The starting design is an antibody Fv that sits across a largely helical face of its target, the Na+-translocating membrane potential-generating system MpsC domain-containing protein from Peptococcaceae. Every structure and every effect on binding described here is computed rather than measured.

Target: MSSRKERTAGDDYLGDVKQEIIRCYNQVNQRIFNIGTKWVKVELSDHYIFVIAKHRRVAGNAIVDQKLPILSRMVDVVLLDEFKESLNIELSRQLNLDIETVLKDYDPLTELAGTLIVLNKPL

Starting design: VH: QVQLVQSGAEVKKPGASVKVSCKASGYNAKFKPLHWVRQAPGQGLEWMGETQPILRKTTYNEKFKGKATMTRDTSTSTAYMELSSLRSEDTAVYYCTIFPDDGELESYWGQGTLVTVSS VL: DIVMTQTPLSLSVTPGQPASISCRSSQSLSKSSRSSLLEWYLQKPGQSPKLLIYKVSNRESGVPDRFSGSGSGTGFTLKISRVEAEDVGVYYCFQGASSPFTFGGGTKLEIK

Folding the sequences together gives this model.
């Protein structure tokens, strides 16, 4: 990793990159879901960015959830798709990344969200 | 809010070089990618390249490779673009700009710097 | 490079009448959903460009709702439902999806 990119002495390049990814993630998450995260962790590999976050489920309308559960699930899918598109755009614009795809899922039992960002070429 | 303030107009002779500055002020402006756009007299807008301060990466439009050198000083929140070996066709207004992102639905443009190349 | 072709090159419009500006890209911008970075800018006489529309159809804060954008793939349109005197200037479309990023050639809007 360290030999792949030029570094200035004393720089925390990897930390700076992780911090910007976290900022982008939180900004998009706040806009789309209107929820704060309990924590966000980022791990980088050559072609992959893994983002693990913990947060409560997006609040729905309780009456809709009870009476029209299929509609609630359709809303969840739309929000997830919007999140993936928005994150792609934000990261591409802020970090000039060449992103192949963004994959995301949420487990309400553990309150964990996983996001995998697949790059066409390494950072 | 972000504000971009550019250096003043320059008149240069062919073969000289010029360095245009763009100072960014406002919340987190020094960490945002900064782009350069030129507009020749009576012509449209043309993207020249960008500096990304986090990755420390500069991406040039191939047309301007070798002509333009773009740098960024994050400690002063100032970007620079140097044009070398000036010719009369380099006469243009040069803008710095920050394009909109998903979280902030605004773009910011400097006021423009007229560079005139004449003998 | 993706060439952005605007039509018409100029418009002369009576105040209160609609206007429509087309922008076509030489390659599809929607190879994937992440390629929706299509923006419209207005450059008023003597001023820097200002954003009107981002992501095809989203108006910037403070932009009147008489401006609307639409399109996908290779074809995009900016519409002004009722032109006003303050709308005079040159309109540019811009793609930020594929480097090098490119502007359209511009459409000059004038009042009759």
């Amino acid at each position: 990793m360290s030999s792949r990119k030029e570094r200035t002495a004393g720089d925390d390049y990897l930390g700076d990159v992780k911090q910007e990814i976290i900022r982008c993630y939180n900004q998009v998450n706040q806009r789309i879901f209107n929820i704060g995260t309990k924590w966000v962790k980022v791990e980088l590999s050559d072609h992959y960015i893994f983002v693990i976050a913990k947060h409560r489920r997006v609040a729905g309308n309780a009456i809709v959830d009870q009476k029209l559960p299929i509609l609630s699930r359709m809303v969840d899918v739309v929000l997830l798709d919007e999140f993936k598109e928005s994150l792609n755009i934000e990261l591409s614009r802020q970090l000039n990344l060449d992103i192949e795809t963004v994959l995301k899922d949420y487990d309400p039992l553990t309150e964990l969200a996983g996001t995998l960002i697949v790059l066409n070429k390494p950072l | 809010q972000v504000q971009l303030v550019q250096s003043g107009a320059e008149v240069k002779k062919p073969g000289a070089s010029v360095k245009v500055s763009c100072k960014a002020s406002g919340y987190n402006a020094k960490f945002k990618p900064l782009h350069w756009v030129r507009q020749a007299p009576g012509q449209g807008l043309e993207w020249m390249g960008e500096t990304q301060p986090i990755l420390r990466k500069t991406t040039y439009n191939e047309k301007f490779k070798g002509k333009a050198t773009m740098t960024r000083d994050t400690s002063t929140s100032t970007a620079y673009m140097e044009l070398s070996s000036l010719r009369s066709e380099d006469t243009a207004v040069y803008y710095c700009t920050i394009f909109p992102d998903d979280g902030e639905l605004e773009s910011y443009w400097g006021q423009g710097t007229l560079v005139t190349v004449s003998s | 490079d993706i060439v952005m072709t605007q039509t018409p090159l100029s418009l002369s419009v009576t105040p209160g009448q609609p206007a429509s500006i087309s922008c076509r890209s030489s390659q599809s911008l929607s190879k994937s959903s992440r390629s929706s970075l299509l923006e419209w800018y207005l450059q008023k006489p003597g001023q820097s460009p200002k954003l009107l529309i981002y992501k095809v159809s989203n108006r910037e804060s403070g932009v009147p709702d008489r401006f609307s954008g639409s399109g996908s793939g290779t074809g995009f349109t900016l519409k002004i439902s009722r032109v006003e005197a303050e709308d005079v200037g040159v309109y540019y479309c811009f793609q930020g999806a594929s480097s090098p990023f490119t502007f359209g050639g511009g459409t000059k809007l004038e009042i009759k």

Numbering runs sequentially along each chain. In CDR-H2, heavy-chain Ile54 and Leu55 cover a hydrophobic patch formed by target Val17 and Leu95, while heavy-chain Arg56 pairs with target Asp16. In CDR-H3, heavy-chain Phe99 lies against target Arg93, and heavy-chain Asp102 forms a salt bridge with target Arg31. The light chain meets the helix carrying target Glu85, Asn88 and Ile89, and light-chain Glu39 pairs with target Arg93.

The first mutant carries heavy-chain Leu55→Asp/Phe99→Ile and is predicted to bind far more weakly than the starting design. It has no reliable placement on the target. Aspartate would bring a charge onto target Val17 and Leu95, and isoleucine removes the ring beside target Arg93. Either could be responsible.

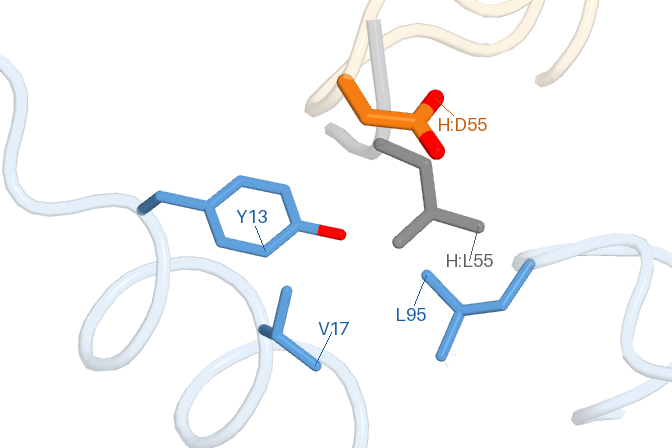
Heavy-chain Leu55→Asp, overlaid on the earlier design's pose, with the old side chain gray, the new one orange, and target Tyr13, Val17 and Leu95 blue. Here and below, any dashes link polar atoms that lie close in one sampled model; only those that persist from model to model count as bonds in the text.

Heavy-chain Leu55→Phe, placed alone in the starting design, shifts predicted binding sharply for the worse. Again no dependable complex emerges. Phenylalanine is still hydrophobic, so the trouble may be fitting a broad, rigid ring where leucine met target Val17 and Leu95.

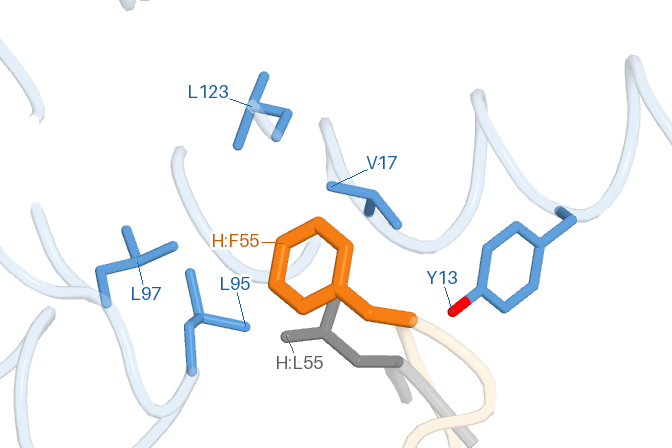
Heavy-chain Leu55→Phe beside target Tyr13, Val17, Leu95 and Leu97.

For heavy-chain Leu55→Arg, the prediction is an improvement. Arginine gives up target Val17 but stays against Leu95, and adds hydrogen bonds to target Tyr13 and the backbone of Leu95 and Asn96. Its flexible stem probably stands in for leucine while its tip reaches polar groups around the patch. Nearby, heavy-chain Glu50 loses its hydrogen bond to target Asn96. This mutant becomes the best design so far.

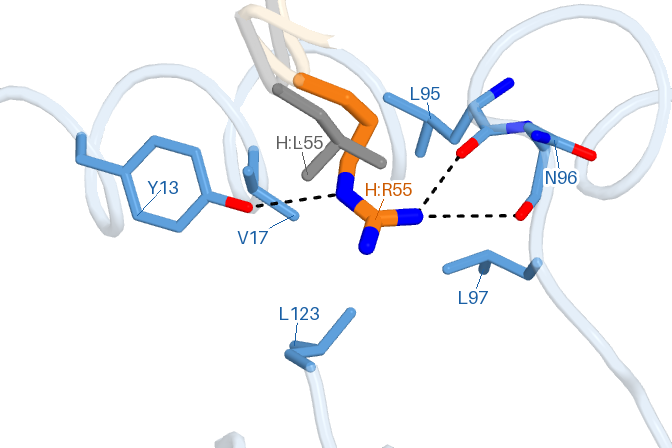
Heavy-chain Leu55→Arg among target Tyr13, Val17, Leu95 and Asn96.

The computed effect of heavy-chain Leu105→Tyr is strongly unfavorable. This CDR-H3 leucine has no persistent contact with the target, and the mutant cannot be placed with confidence, so contacts do not explain the loss. The larger ring may disturb the loop itself. Leucine stays.

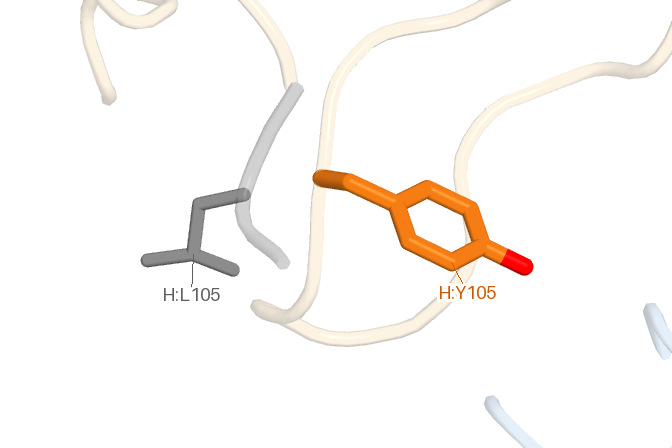
Heavy-chain Leu105→Tyr, with no target residue near enough to draw.

With heavy-chain Ile54→Asn, the antibody is expected to bind far more weakly than the best design so far. Isoleucine nestles among target Asp16, Val17, Glu20 and Leu95, whereas the mutant finds no convincing pose. A polar amide is presumably a poor cover for the valine and leucine, and the edit is dropped.

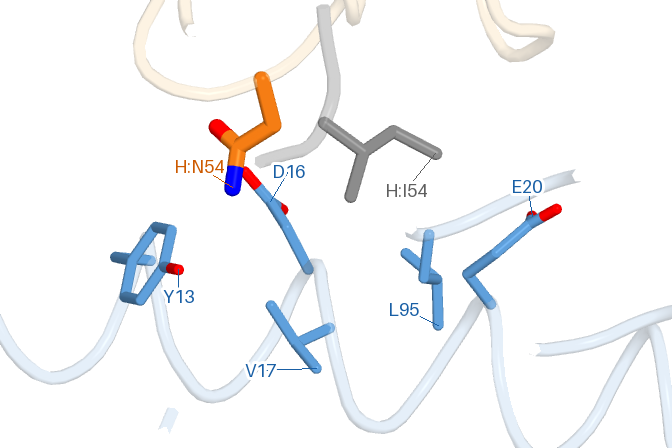
Heavy-chain Ile54→Asn, overlaid on the earlier design's pose, with target Asp16, Val17, Glu20 and Leu95.

Light-chain Leu37→Pro, introduced into the best design so far, moves modelled binding steeply downward. The leucine rests on target Ile89, and with proline the binding mode becomes uncertain. Proline both shortens the side chain and constrains the backbone, so it may distort CDR-L1 as well as lose that packing. It is not kept.

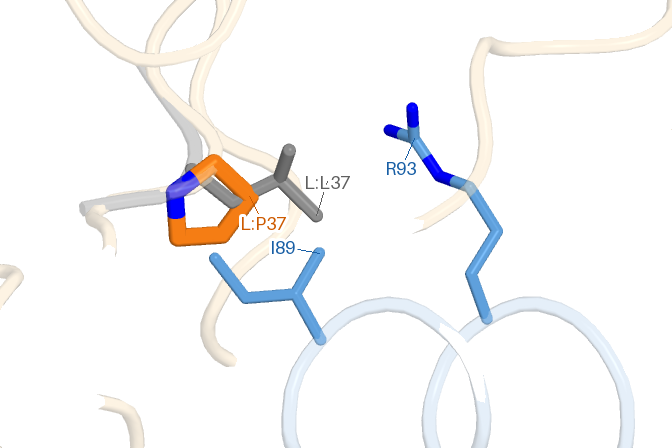
Light-chain Leu37→Pro, overlaid on the earlier design's pose, with target Ile89 and Arg93.

Heavy-chain Phe99→Tyr/light-chain Ser35→Leu amounts to a predicted improvement. Tyrosine lies against target Arg93 as phenylalanine did. The light-chain serine only grazed target Glu85, whereas leucine settles onto target Asn88 and Ile89. That added packing is an appealing explanation, but neither edit is tested alone, and hydrogen bonds move too: heavy-chain Glu50 takes over from Thr59 in bonding to target Asn96. Both edits are carried forward.

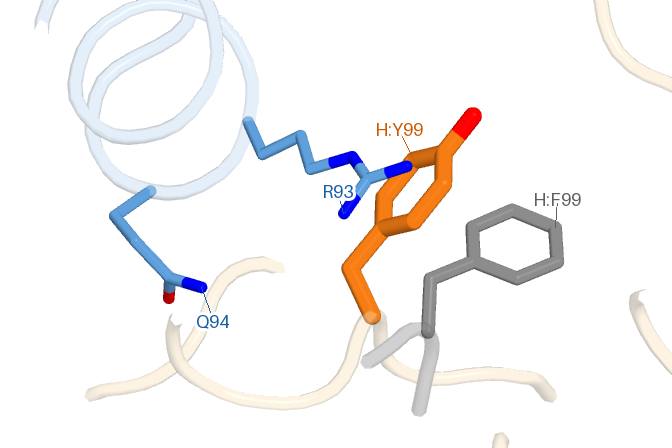
Heavy-chain Phe99→Tyr next to target Arg93 and Gln94.

Heavy-chain Gln52→Asn registers a favorable effect on predicted binding. By this stage the glutamine merely leans on target Asn96. Asparagine, one methylene shorter, recovers the hydrogen bond to the backbone of target Gln94 seen in the starting design, and heavy-chain Thr59 regains its bond to target Asn96. The shorter amide seems better matched to this gap, and it joins the best design so far.

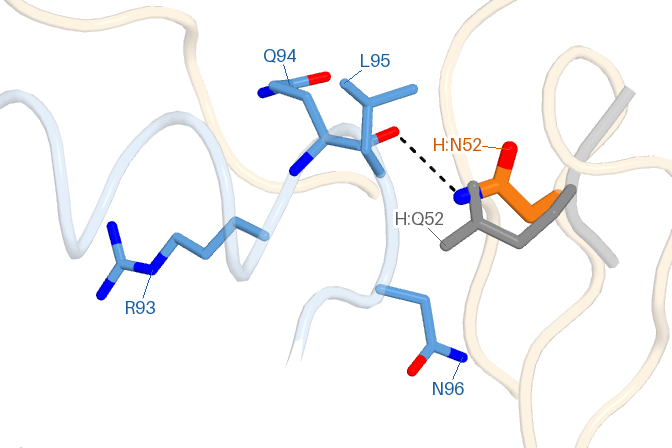
Heavy-chain Gln52→Asn facing target Arg93, Gln94, Leu95 and Asn96.

Next comes heavy-chain Arg55→Ser/Thr59→Phe, a mutant predicted to bind far more weakly than the best design so far. Serine only brushes target Tyr13 and Val17, losing arginine's hydrogen bonds and its packing on target Leu95. Phenylalanine touches target Asn96 but has no hydroxyl to bond with it. Both edits remove polar contacts from the same stretch of target, so the blame cannot be divided, and neither is kept.

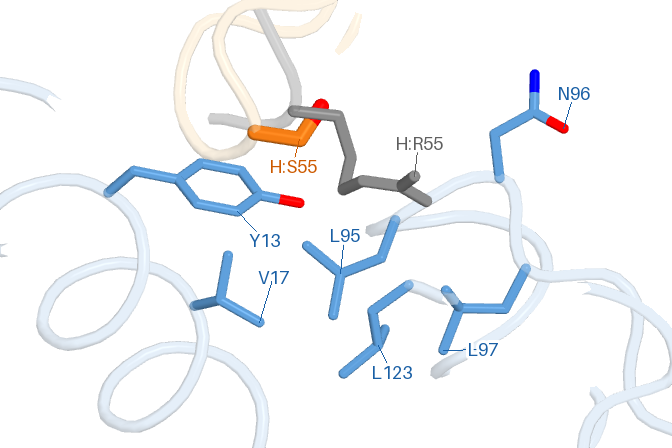
Heavy-chain Arg55→Ser with target Tyr13, Val17, Leu95 and Asn96.

Putting heavy-chain Pro33→Leu/Arg56→Leu into the best design so far shifts computed binding unfavorably. Leucine in CDR-H1 keeps proline's contact with target Gln94 and adds Asn96. The CDR-H2 leucine still meets target Tyr13 but forfeits arginine's salt bridges to target Asp11 and Asp16. Leaving those acids without their partner is a likely cost, though the paired edits cannot prove it. Both are set aside.

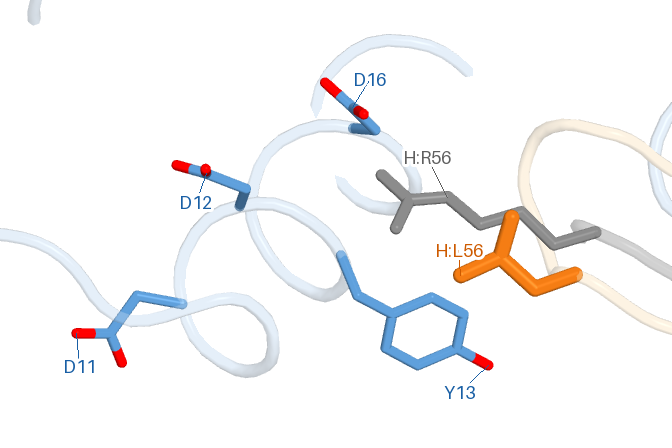
Heavy-chain Arg56→Leu near target Asp11, Asp12, Tyr13 and Asp16.

For heavy-chain Asn28→Trp/Ile54→Trp, the prediction is a large setback. Heavy-chain Asn28 scarcely reached target Arg23, and its replacement finds no lasting partner. Heavy-chain Trp54 keeps target Asp16, Glu20 and Leu95, but trades Val17 for Arg7, while CDR-H1 picks up contacts near the target's N terminus. The indole may be too bulky for isoleucine's niche, although the other tryptophan could contribute. Neither goes forward.

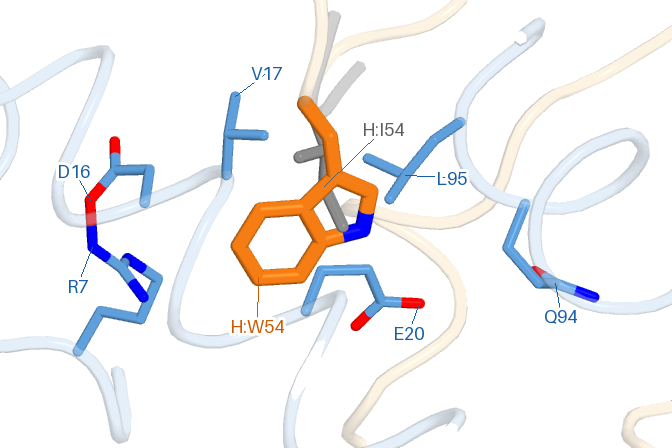
Heavy-chain Ile54→Trp among target Arg7, Asp16, Val17, Glu20 and Leu95.

The reversion heavy-chain Arg55→Leu has an unfavorable effect on modelled binding. Leucine still touches target Leu95, but the hydrogen bonds to target Tyr13 and the backbone of Leu95 and Asn96 disappear, as does the one from heavy-chain Thr59. Arginine has now outperformed leucine in two backgrounds, which suggests that its polar tip matters. It stays.

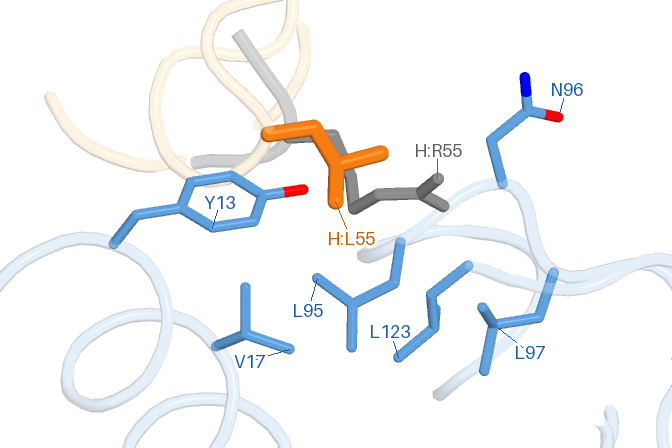
Heavy-chain Arg55→Leu beside target Tyr13, Val17, Leu95 and Asn96.

The mutant with heavy-chain Phe31→Tyr/Pro33→Ile is expected to bind about as strongly as the best design so far. Phenylalanine had no stable contact, and tyrosine only skims target Arg4. Isoleucine extends proline's footprint from target Gln94 to Leu95 and Asn96, but heavy-chain Arg55 loses its hydrogen bond to target Tyr13, and heavy-chain Thr59 its bond to target Asn96. Gains and losses may cancel, and the edits are not adopted.

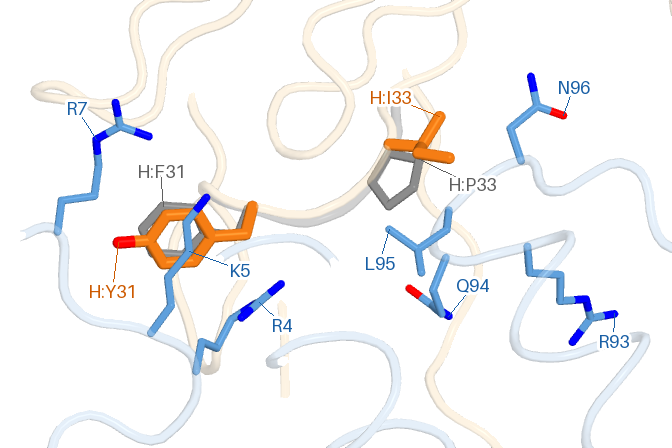
Heavy-chain Phe31→Tyr/Pro33→Ile with target Arg4, Gln94, Leu95 and Asn96.

Heavy-chain Gly103→Asn/light-chain Arg34→Leu, added to the best design so far, greatly weakens predicted binding. The light-chain arginine had come to form a salt bridge with target Asp81, while leucine holds no steady contact. Light-chain Lys31 also loses its salt bridge to target Asp98. In CDR-H3, a glancing contact with target Arg31 becomes one with Gln27. The lost ion pairs are plausible culprits, but so is the loss of glycine's backbone freedom. Both edits are discarded.

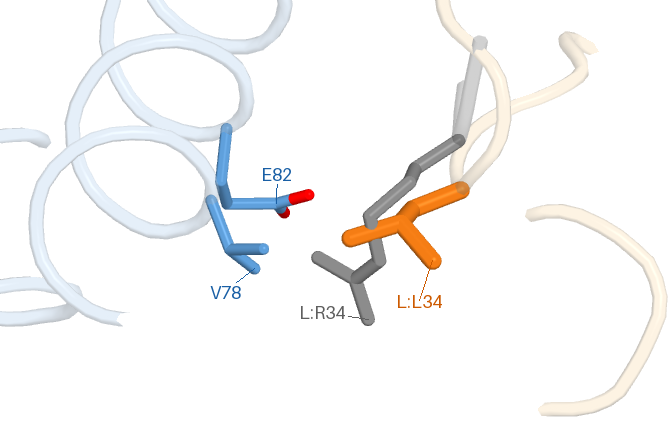
Light-chain Arg34→Leu, with the old binder overlaid on the new pose, near target Val78 and Glu82.

Heavy-chain Tyr27→Val/Gly103→Ile comes out as a predicted setback. Neither tyrosine nor valine engages the target consistently. Where glycine hardly met target Arg31, isoleucine presses on target Gln27, and neighboring heavy-chain Asp102 loses its backbone hydrogen bond to that glutamine and its contact with target Val28. Heavy-chain Tyr99 also leaves target Arg93. Added bulk may be displacing CDR-H3, though the valine's part is unknown. The pair is not kept.

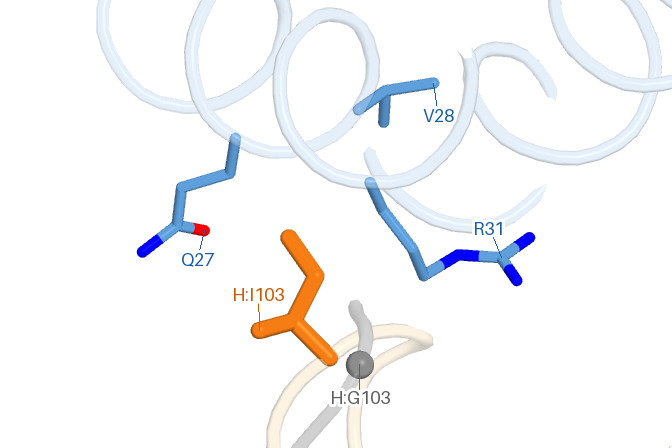
Heavy-chain Gly103→Ile next to target Gln27, Val28 and Arg31.

The best design overall combines heavy-chain Gln52→Asn/Leu55→Arg/Phe99→Tyr with light-chain Ser35→Leu. It is predicted to bind far better than the starting design, and its interface is modelled with confidence.

Final design: VH: QVQLVQSGAEVKKPGASVKVSCKASGYNAKFKPLHWVRQAPGQGLEWMGETNPIRRKTTYNEKFKGKATMTRDTSTSTAYMELSSLRSEDTAVYYCTIYPDDGELESYWGQGTLVTVSS VL: DIVMTQTPLSLSVTPGQPASISCRSSQSLSKSSRLSLLEWYLQKPGQSPKLLIYKVSNRESGVPDRFSGSGSGTGFTLKISRVEAEDVGVYYCFQGASSPFTFGGGTKLEIK

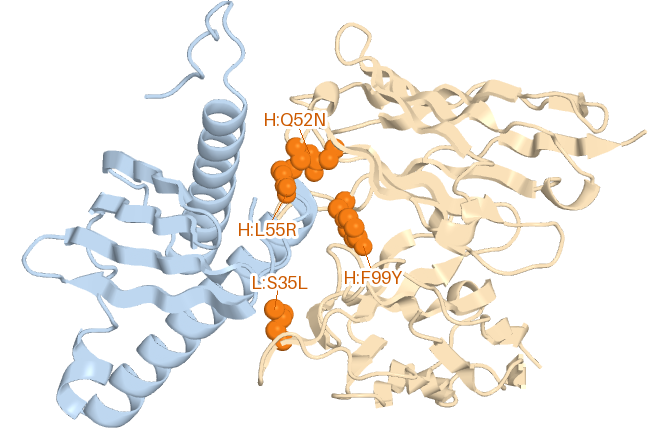
The whole final complex, with the target pale blue, the binder pale orange, and side chains that differ from the start as orange spheres.

Against this target, the predictions favor snug hydrophobic packing bordered by hydrogen bonds and salt bridges. The clearest preferences lie in CDR-H2: a short amide at heavy-chain 52 for the backbone of target Gln94, isoleucine at heavy-chain 54 over target Val17 and Leu95, and arginine at heavy-chain 55, which both packs and bonds to the target's backbone. They also favor keeping light-chain Leu37 on target Ile89.

Less certainly, because the evidence comes from paired edits, they favor an aromatic ring at heavy-chain 99 against target Arg93 and leucine at light-chain 35 over target Asn88 and Ile89. The same caution applies to the arginines at heavy-chain 56, facing target Asp11 and Asp16, and light-chain 34, facing target Asp81.

The predictions argue against asparagine at heavy-chain 54, phenylalanine at heavy-chain 55 and proline at light-chain 37. Mutants that include tryptophan at heavy-chain 54, or aspartate or serine at heavy-chain 55, also fare poorly. Heavy-chain Gly103 and Leu105 look best left alone: they make little or no contact with the target, yet every mutant that replaces either is predicted to bind more weakly.